A minibinder on the helical face of a phage XkdN-like protein

The surface covered in this phage XkdN-like protein from Eubacteriales is formed by helices and neighbouring loops. Leucines supply hydrophobic bulk, glycines and alanines leave the backbone within reach, and a few polar residues offer hydrogen bonds. A minibinder of 69 residues lays its first two helices across it. All structures and binding outcomes here are computed predictions, and none is a measurement.

Target sequence: MDKSLMQFLHPDRKPNATFRLNSFGDAEFEMRVLTADEMAQMSVEVQTKGLKGLEALYPTIAASLVRPNLRSAELLDALSEREGRKILSPTDALKSMFTAGEIGALLSIYNEHADVTVDFGKKVEEAKN

Starting binder: SRPLTMNELAEKMWAIVGEYADVEGMANFVVNVMKGEPIDNLPDEMSEDEIKEVHELYEEYKKLKKENS

In silico complex, binder last:
Amino acid sequence: MDKSLMQFLHPDRKPNATFRLNSFGDAEFEMRVLTADEMAQMSVEVQTKGLKGLEALYPTIAASLVRPNLRSAELLDALSEREGRKILSPTDALKSMFTAGEIGALLSIYNEHADVTVDFGKKVEEAKN
Amino acid sequence: SRPLTMNELAEKMWAIVGEYADVEGMANFVVNVMKGEPIDNLPDEMSEDEIKEVHELYEEYKKLKKENS
Repeated sequence: MDKSLMQFLHPDRKPNATFRLNSFGDAEFEMRVLTADEMAQMSVEVQTKGLKGLEALYPTIAASLVRPNLRSAELLDALSEREGRKILSPTDALKSMFTAGEIGALLSIYNEHADVTVDFGKKVEEAKN
Repeated sequence: SRPLTMNELAEKMWAIVGEYADVEGMANFVVNVMKGEPIDNLPDEMSEDEIKEVHELYEEYKKLKKENS
């Protein structure tokens, strides 16, 4: 298989973002960038549920978190017990776990991590190298 | 009667702007607030009173952010 084709199939992207929030001590957050297909699915969910304002961003933020994993049955059960009600979705978990300021911070980290750098100045060397 | 916390200020700003902003506009607004950047592109549908209130909330938010840095 051509080496150039392998690079297109296996891009060397930035690793997931890792960070900490003050209220969570030494717990390390891990956040990934969603694919274009995932973003499209989030947009469908937003429209279908009529989500507005900041809540329209909750599906994206919740899906981006690798740690904590807001789809984890263990986490959802623990949150449900803590809150005394059923917490059944990642967006419900997000709302019950984080303050408005913390959700804003998560969004800001996601946006910065998802940015792409383009290098127009790099020249391709001739094959004889 | 008591001063609002940074979290309460953020919550109020999200609520006011969120009534009007589309998804992209809301994301840009939140990111700008979190970074201390200008918030010049508020939704056209907001009333003059709402625009004034958001700017007042943001000035207090920036003040507290500076004090806590």

On the binder's first helix, N7, E11 and W14 gather around target T99, A100 and G101, with W14 also reaching target L54. On the second, V23, M26 and A27 meet target L57, while V30, V31 and M34 follow the target helix from G104 to N111. Each trial mutates the parent sequence, the best binder so far, and is judged against it.

The first trial, M34->A, shortens a second-helix methionine that rests on target G104, A105 and S108. The variant probably binds the target far worse, and no reliable bound arrangement emerges. Alanine is likely too short to reach these small residues, which a long, flexible methionine can cover.

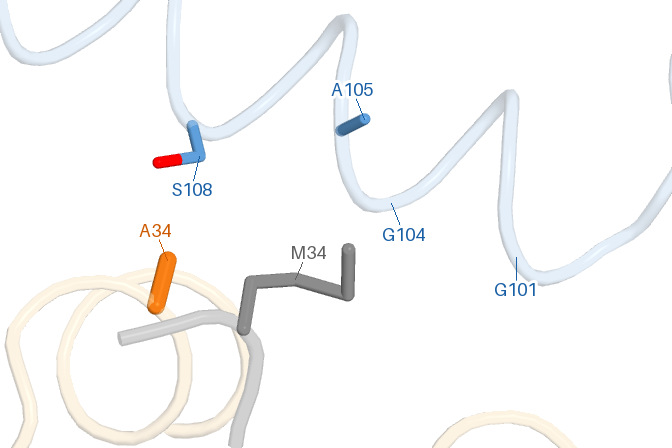
M34->A beside target G101, G104, A105 and S108, with the old side chain gray, the new one orange and target residues blue. Here and below, any dashes link polar atoms that lie close in one sampled model; the text follows the consensus of the predictions, so the two can differ.

W14->F replaces a first-helix tryptophan that touches target L54 and A100 and hydrogen-bonds to the A100 backbone. Once it is introduced, predicted binding is neither appreciably tighter nor weaker, and the parent sequence stays. Phenylalanine keeps both nonpolar contacts but cannot make the hydrogen bond, and binder V23 leaves target L57. The ring's packing appears to matter more than the bond.

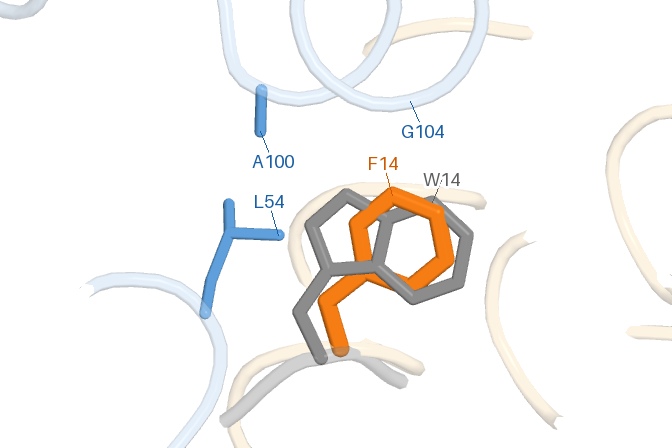
W14->F with target L54, A100 and G104.

The next trial combines M26->F, M34->A and E45->S. M26 lies against target G53, L54 and L57, M34 covers target G104, A105 and S108, and the loop residue E45 has no lasting partner. The combination is a large predicted loss for binding, and the binder cannot be placed with confidence. M34->A does comparable harm alone and could account for this.

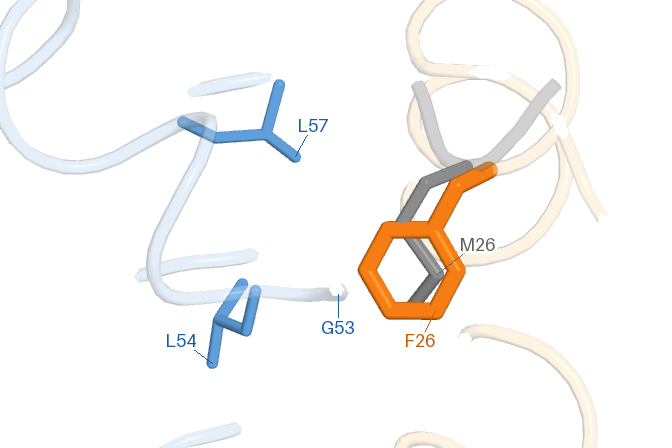
M26->F with target G53, L54 and L57.

M26->V, V31->L and M34->D alter the second helix where it meets the target around L54, at N111 and around G104, respectively. Put simply, they are expected to make this binder stick much less tightly. With no dependable complex to inspect, plausible causes are the shorter reach of valine and the cost of burying a charged aspartate, though neither is isolated.

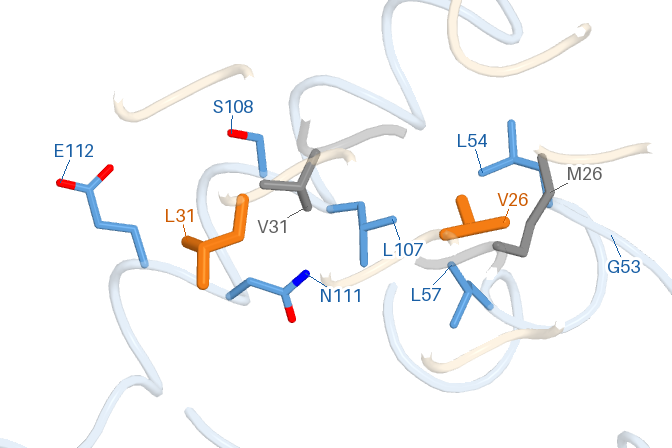
M26->V and V31->L among target residues including L54, L57, L107 and N111.

M26->F is then tried alone, exchanging the flexible chain over target G53, L54 and L57 for a rigid ring. The variant probably binds the target worse. Phenylalanine touches the same residues, so the contacts do not explain the decline.

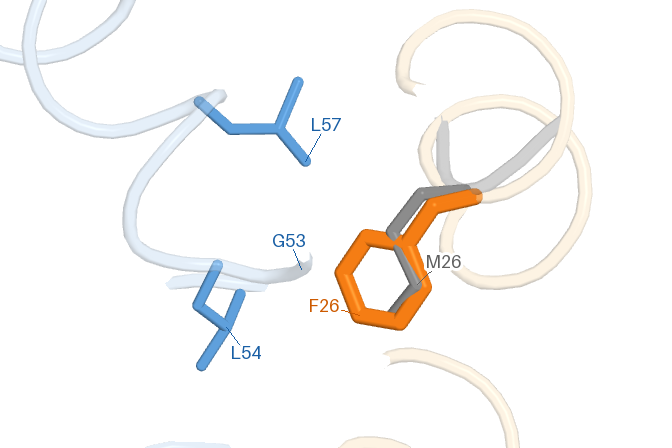
M26->F facing target G53, L54 and L57.

V31->P replaces the second-helix valine that leans on target N111. Once it is introduced, the design becomes a far weaker binder in the prediction, with no settled position on the target. Proline lacks the amide hydrogen needed for helical hydrogen bonding and probably distorts a helix that carries much of the interface.

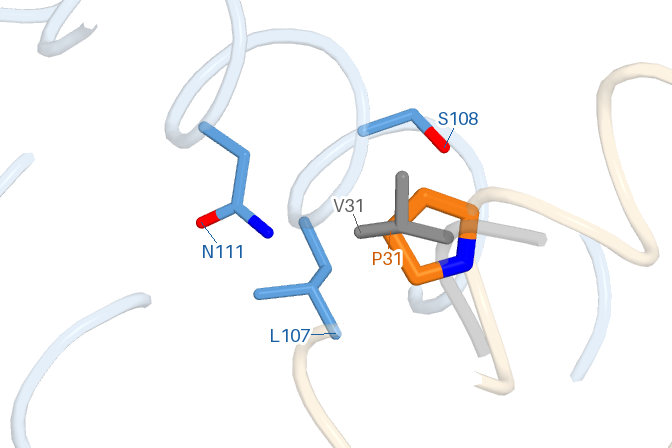
V31->P near target L107, S108 and N111.

V23->D, V31->G and M34->F together change residues that touch target L57, target N111 and the target patch around G104, respectively. The set is a large computed loss for binding and yields no trustworthy complex. A charge beside leucine, a helix-loosening glycine and a stiff ring in place of methionine could each contribute.

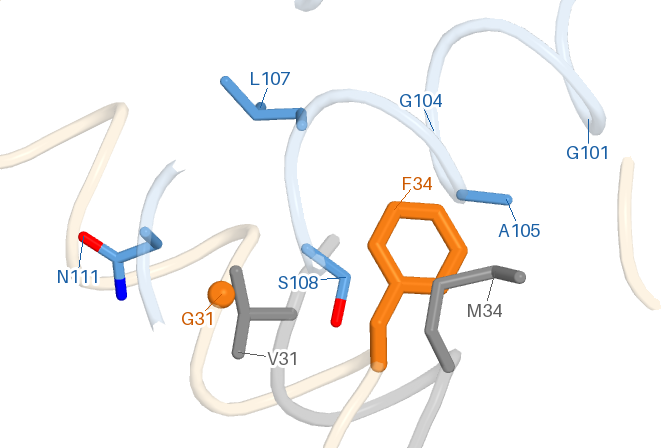
M34->F and V31->G with target residues including G104, A105, S108 and N111.

E11->D removes one methylene from a first-helix glutamate that lies against target A100. Put simply, it is predicted to make this binder stick far less tightly. Aspartate still touches target A100, so the contacts leave the size of the effect unexplained. Its poorer fit to helical structure is one possible cause.

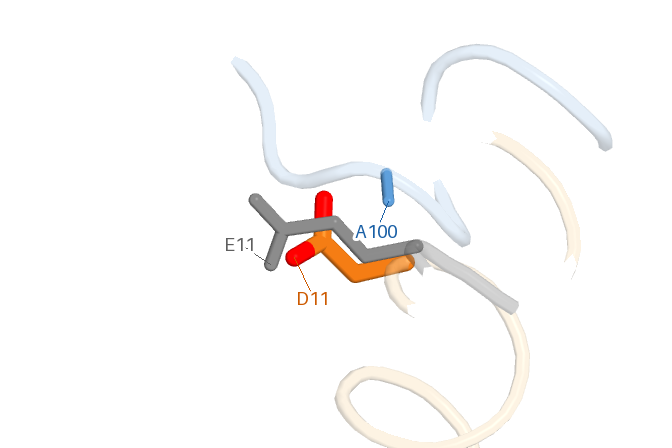
E11->D beside target A100.

A10->L, M26->F and A27->S are made together, still on the starting sequence. A10, in the first helix, has no steady partner, M26 covers target G53, L54 and L57, and A27 touches target L57. The variant probably binds the target better, and it becomes the parent sequence.

L10 now reaches target A100, F26 keeps the methionine's partners, and S27 adds a hydrogen bond to target N111 while staying against target L57. Binder N7 loses its hydrogen bond to target T99, and binder V23 its contact with target L57. Since M26->F alone is unfavorable, the added packing, the new hydrogen bond or both likely offset the ring's cost or help it fit.

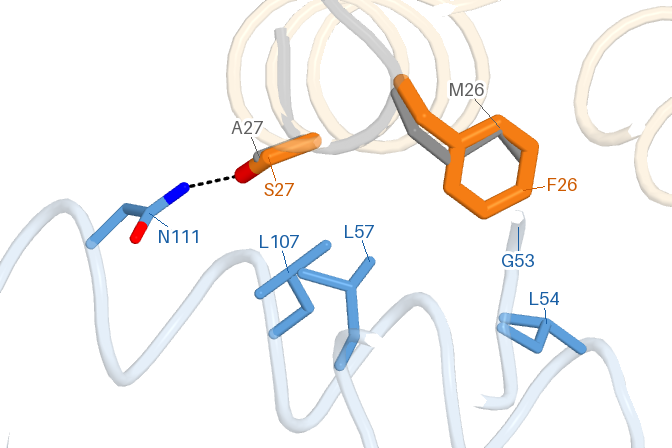
M26->F and A27->S with target G53, L54, L57, L107 and N111.

M6->E puts a charge at a first-helix position with no consistent target contact. Once it is introduced, the modelled binder is about as tight as before, and the parent sequence keeps M6. Glutamate finds no partner either, which probably explains the indifference.

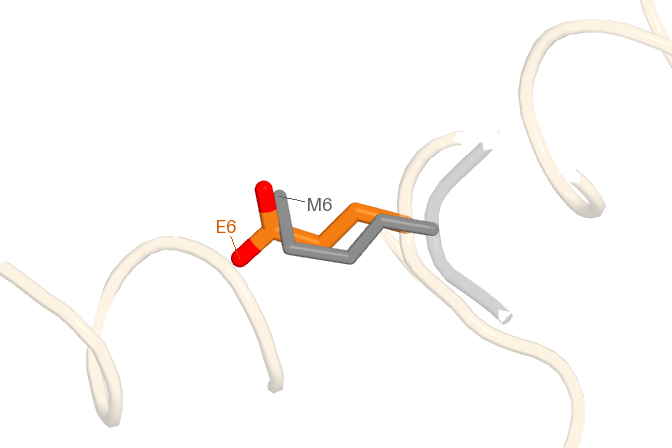
M6->E, with no target residue close enough to be drawn.

E19->D, F26->L and V30->F span both helices. E19 grazes target K52, F26 covers target G53, L54 and L57, and V30 sits against target G104 and L107. The trio is a large predicted loss for binding, and the bound arrangement becomes uncertain. Target G104 allows a close approach, so a ring at binder position 30 may wedge the helices apart, although the other mutations may share the blame.

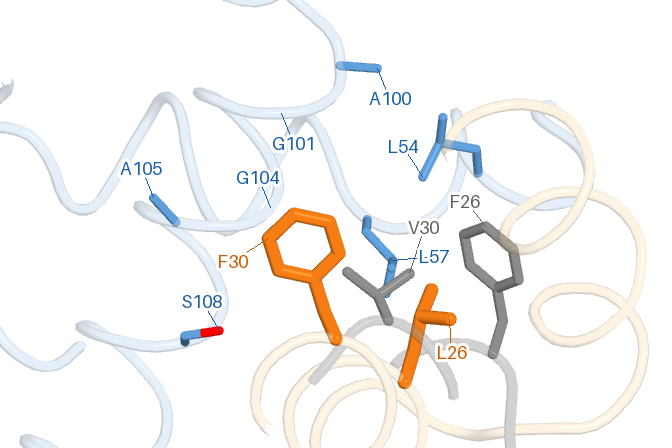
V30->F and F26->L with target residues including L54, L57, G104 and S108.

F26->L alone trims the side chain over target G53, L54 and L57. Put simply, it is expected to make this binder stick less tightly. Leucine retains target G53 and L57 but misses L54. Binder L10 also leaves target A100, and a backbone hydrogen bond between binder G18 and target G53 disappears. In this parent sequence, the ring seems to help seat the first helix as well.

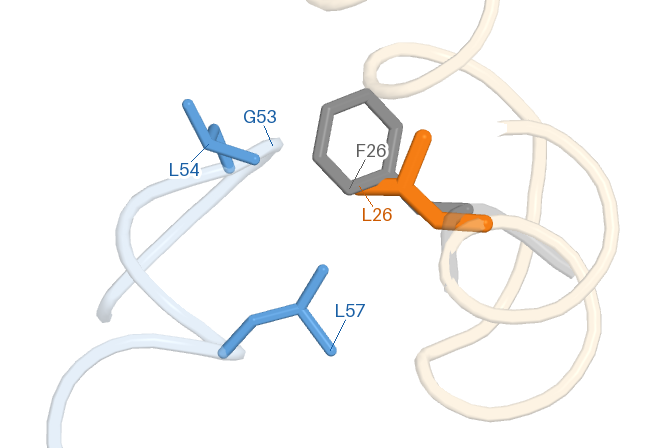
F26->L with target G53, L54 and L57.

W14->F is now tried alongside L10, F26 and S27, again replacing a tryptophan that touches target L54 and A100 and bonds to the A100 backbone. The variant probably binds the target better and is carried forward as the parent sequence.

F14 keeps both packing partners without the hydrogen bond. Binder S27, V30 and V31 lose their packing against target L57, G104 and N111, respectively, so the contacts do not account for the gain. Perhaps the smaller ring fits better once positions 10 and 26 are bulkier, which would also explain why the same mutation is neutral in the starting sequence.

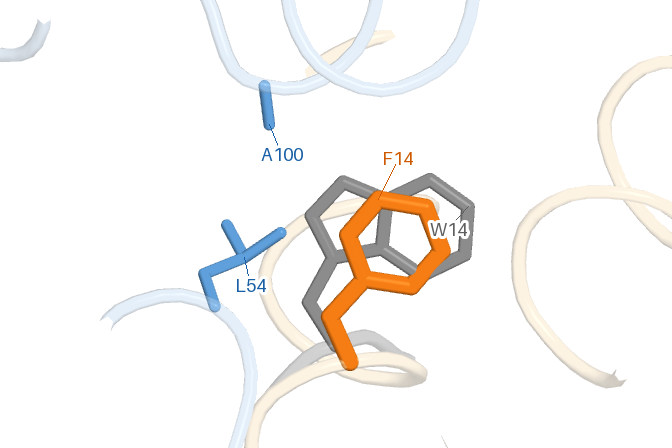
W14->F beside target L54 and A100.

N7->L, F14->M and G18->R all fall on the first helix. N7 hydrogen-bonds to the backbone of target A100 and G101, F14 contacts target L54 and A100, and G18 bonds backbone to backbone with target G53. Once they are introduced, the design becomes a much weaker binder by prediction, lacking a convincing placement. Leucine cannot make asparagine's side-chain bonds, methionine gives up the flat ring, and arginine may crowd the target loop. Any of these could be responsible.

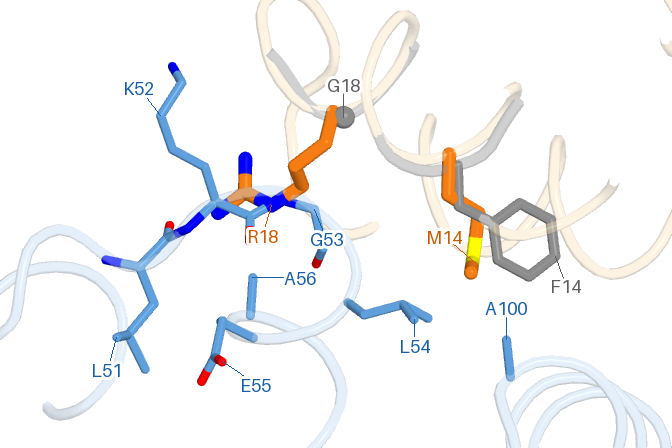
F14->M and G18->R, laid onto the earlier design's pose, with target residues including K52, G53, L54 and A100.

E37->L makes a binder loop residue with no regular target contact hydrophobic. The mutation is computed to be roughly binding-neutral and is not kept. Leucine likewise fails to engage the target, suggesting that it has no nonpolar surface within reach.

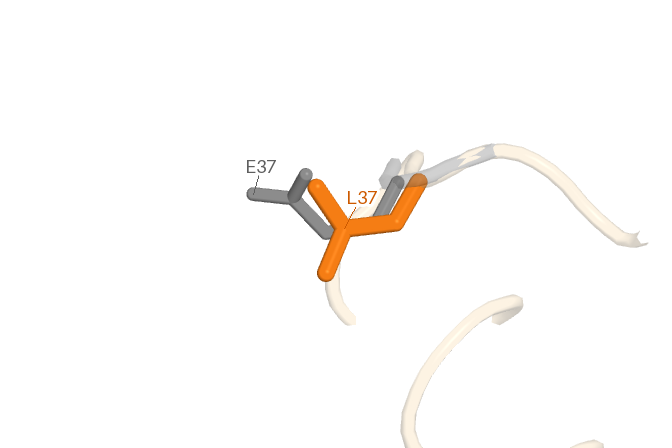
E37->L, with no target residue near enough to appear.

N7->P, E11->D and F26->I change the asparagine bonded to target A100 and G101, a glutamate that only brushes target A100, and the ring over target G53, L54 and L57. Put simply, they are predicted to make this binder stick far less tightly, and no well-defined complex results. Proline removes the side-chain amide, isoleucine branches close to the backbone, and E11->D is already costly in the starting sequence, so the harm may have several sources.

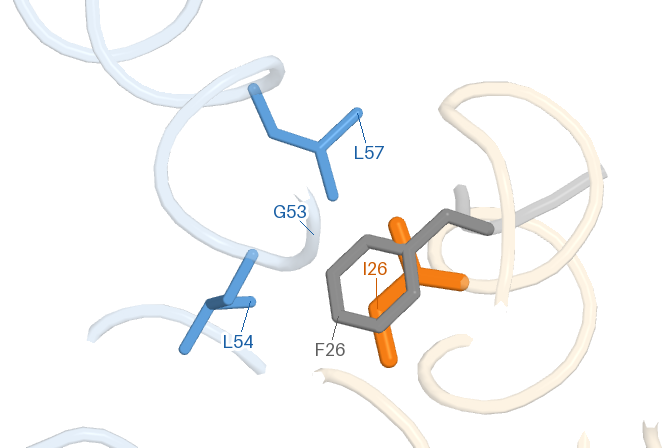
F26->I with target G53, L54 and L57.

N7->D, E19->Y and V31->L act at separate points. N7 bonds to the backbone of target A100 and G101, the E19 backbone bonds to target K52, and V31 now rests on target L107. The variant probably binds the target about equally, leaving the parent sequence in place.

D7 keeps the bond to target G101 and touches target T99, Y19 only skims target K52, and L31 spreads over target L107, S108 and N111. Binder S27 loses its bond to target N111. Wider packing may balance the lost hydrogen bonds.

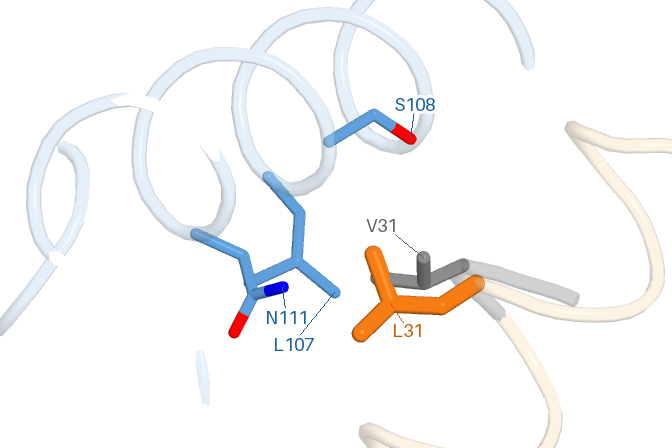
V31->L with target L107, S108 and N111.

I51->V shortens a third-helix residue that has no sustained contact with the target. Once it is introduced, predicted binding is essentially unchanged, and the mutation is not adopted. Valine also stays off the interface. Binder V23 gains a contact with target A56, while binder G18 and S27 lose their bonds to target G53 and N111, perhaps through a small shift in seating.

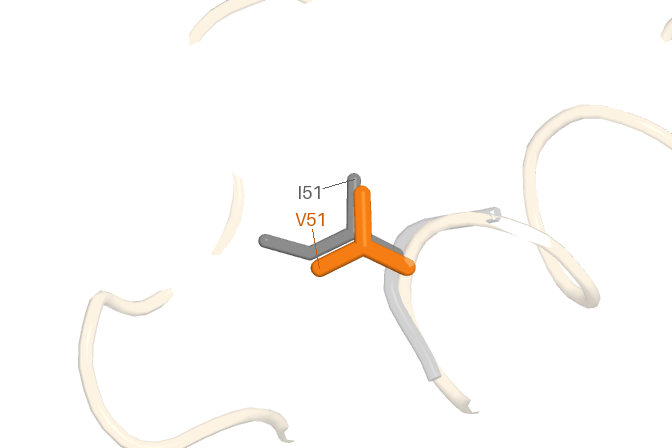
I51->V, with no target residue within drawing distance.

The best design overall carries A10->L, W14->F, M26->F and A27->S. It is predicted to bind far better than the starting binder, with a confidently modelled interface.

Final binder: SRPLTMNELLEKMFAIVGEYADVEGFSNFVVNVMKGEPIDNLPDEMSEDEIKEVHELYEEYKKLKKENS

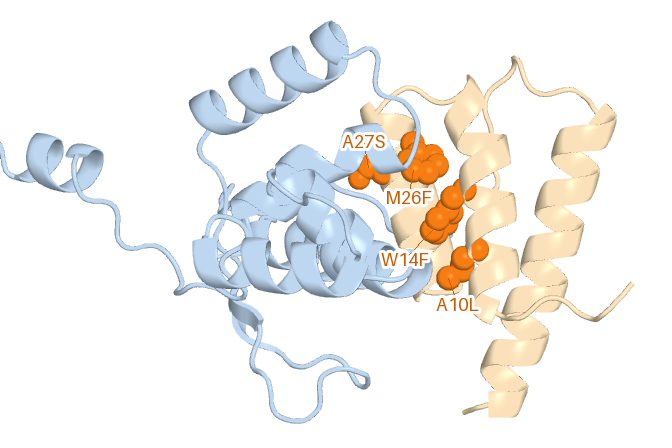
The whole final complex, with the target pale blue, the binder pale orange and the side chains that differ from the start as orange spheres.

The predictions favor a binder with a fitted hydrophobic centre: L10 and F14 over target A100, F14 and F26 against target L54, and F26 extending to target G53 and L57. These choices depend on their setting, since both phenylalanines are favored only in designs that also carry L10 and S27. Along the target's glycine-bearing helix, the favored side chains are a compact valine at binder position 30, valine or perhaps leucine at 31 against target L107, and a long methionine at 34 over target G101 and G104.

Around this centre, the favored design hydrogen-bonds through N7 to the backbone of target A100 and G101, through the G18 and E19 backbones to target G53 and K52, and through S27 to target N111, although several of these bonds can be lost at little predicted cost. Mutations away from the interface, at binder positions 6, 37 and 51, make little difference. The predictions argue against alanine at 34, proline at 31, aspartate at 11 and leucine in place of F26. Less certainly, because the evidence comes from combined mutations, they also discourage charge on the hydrophobic face and bulk at binder positions 18 and 30, near the target's glycines.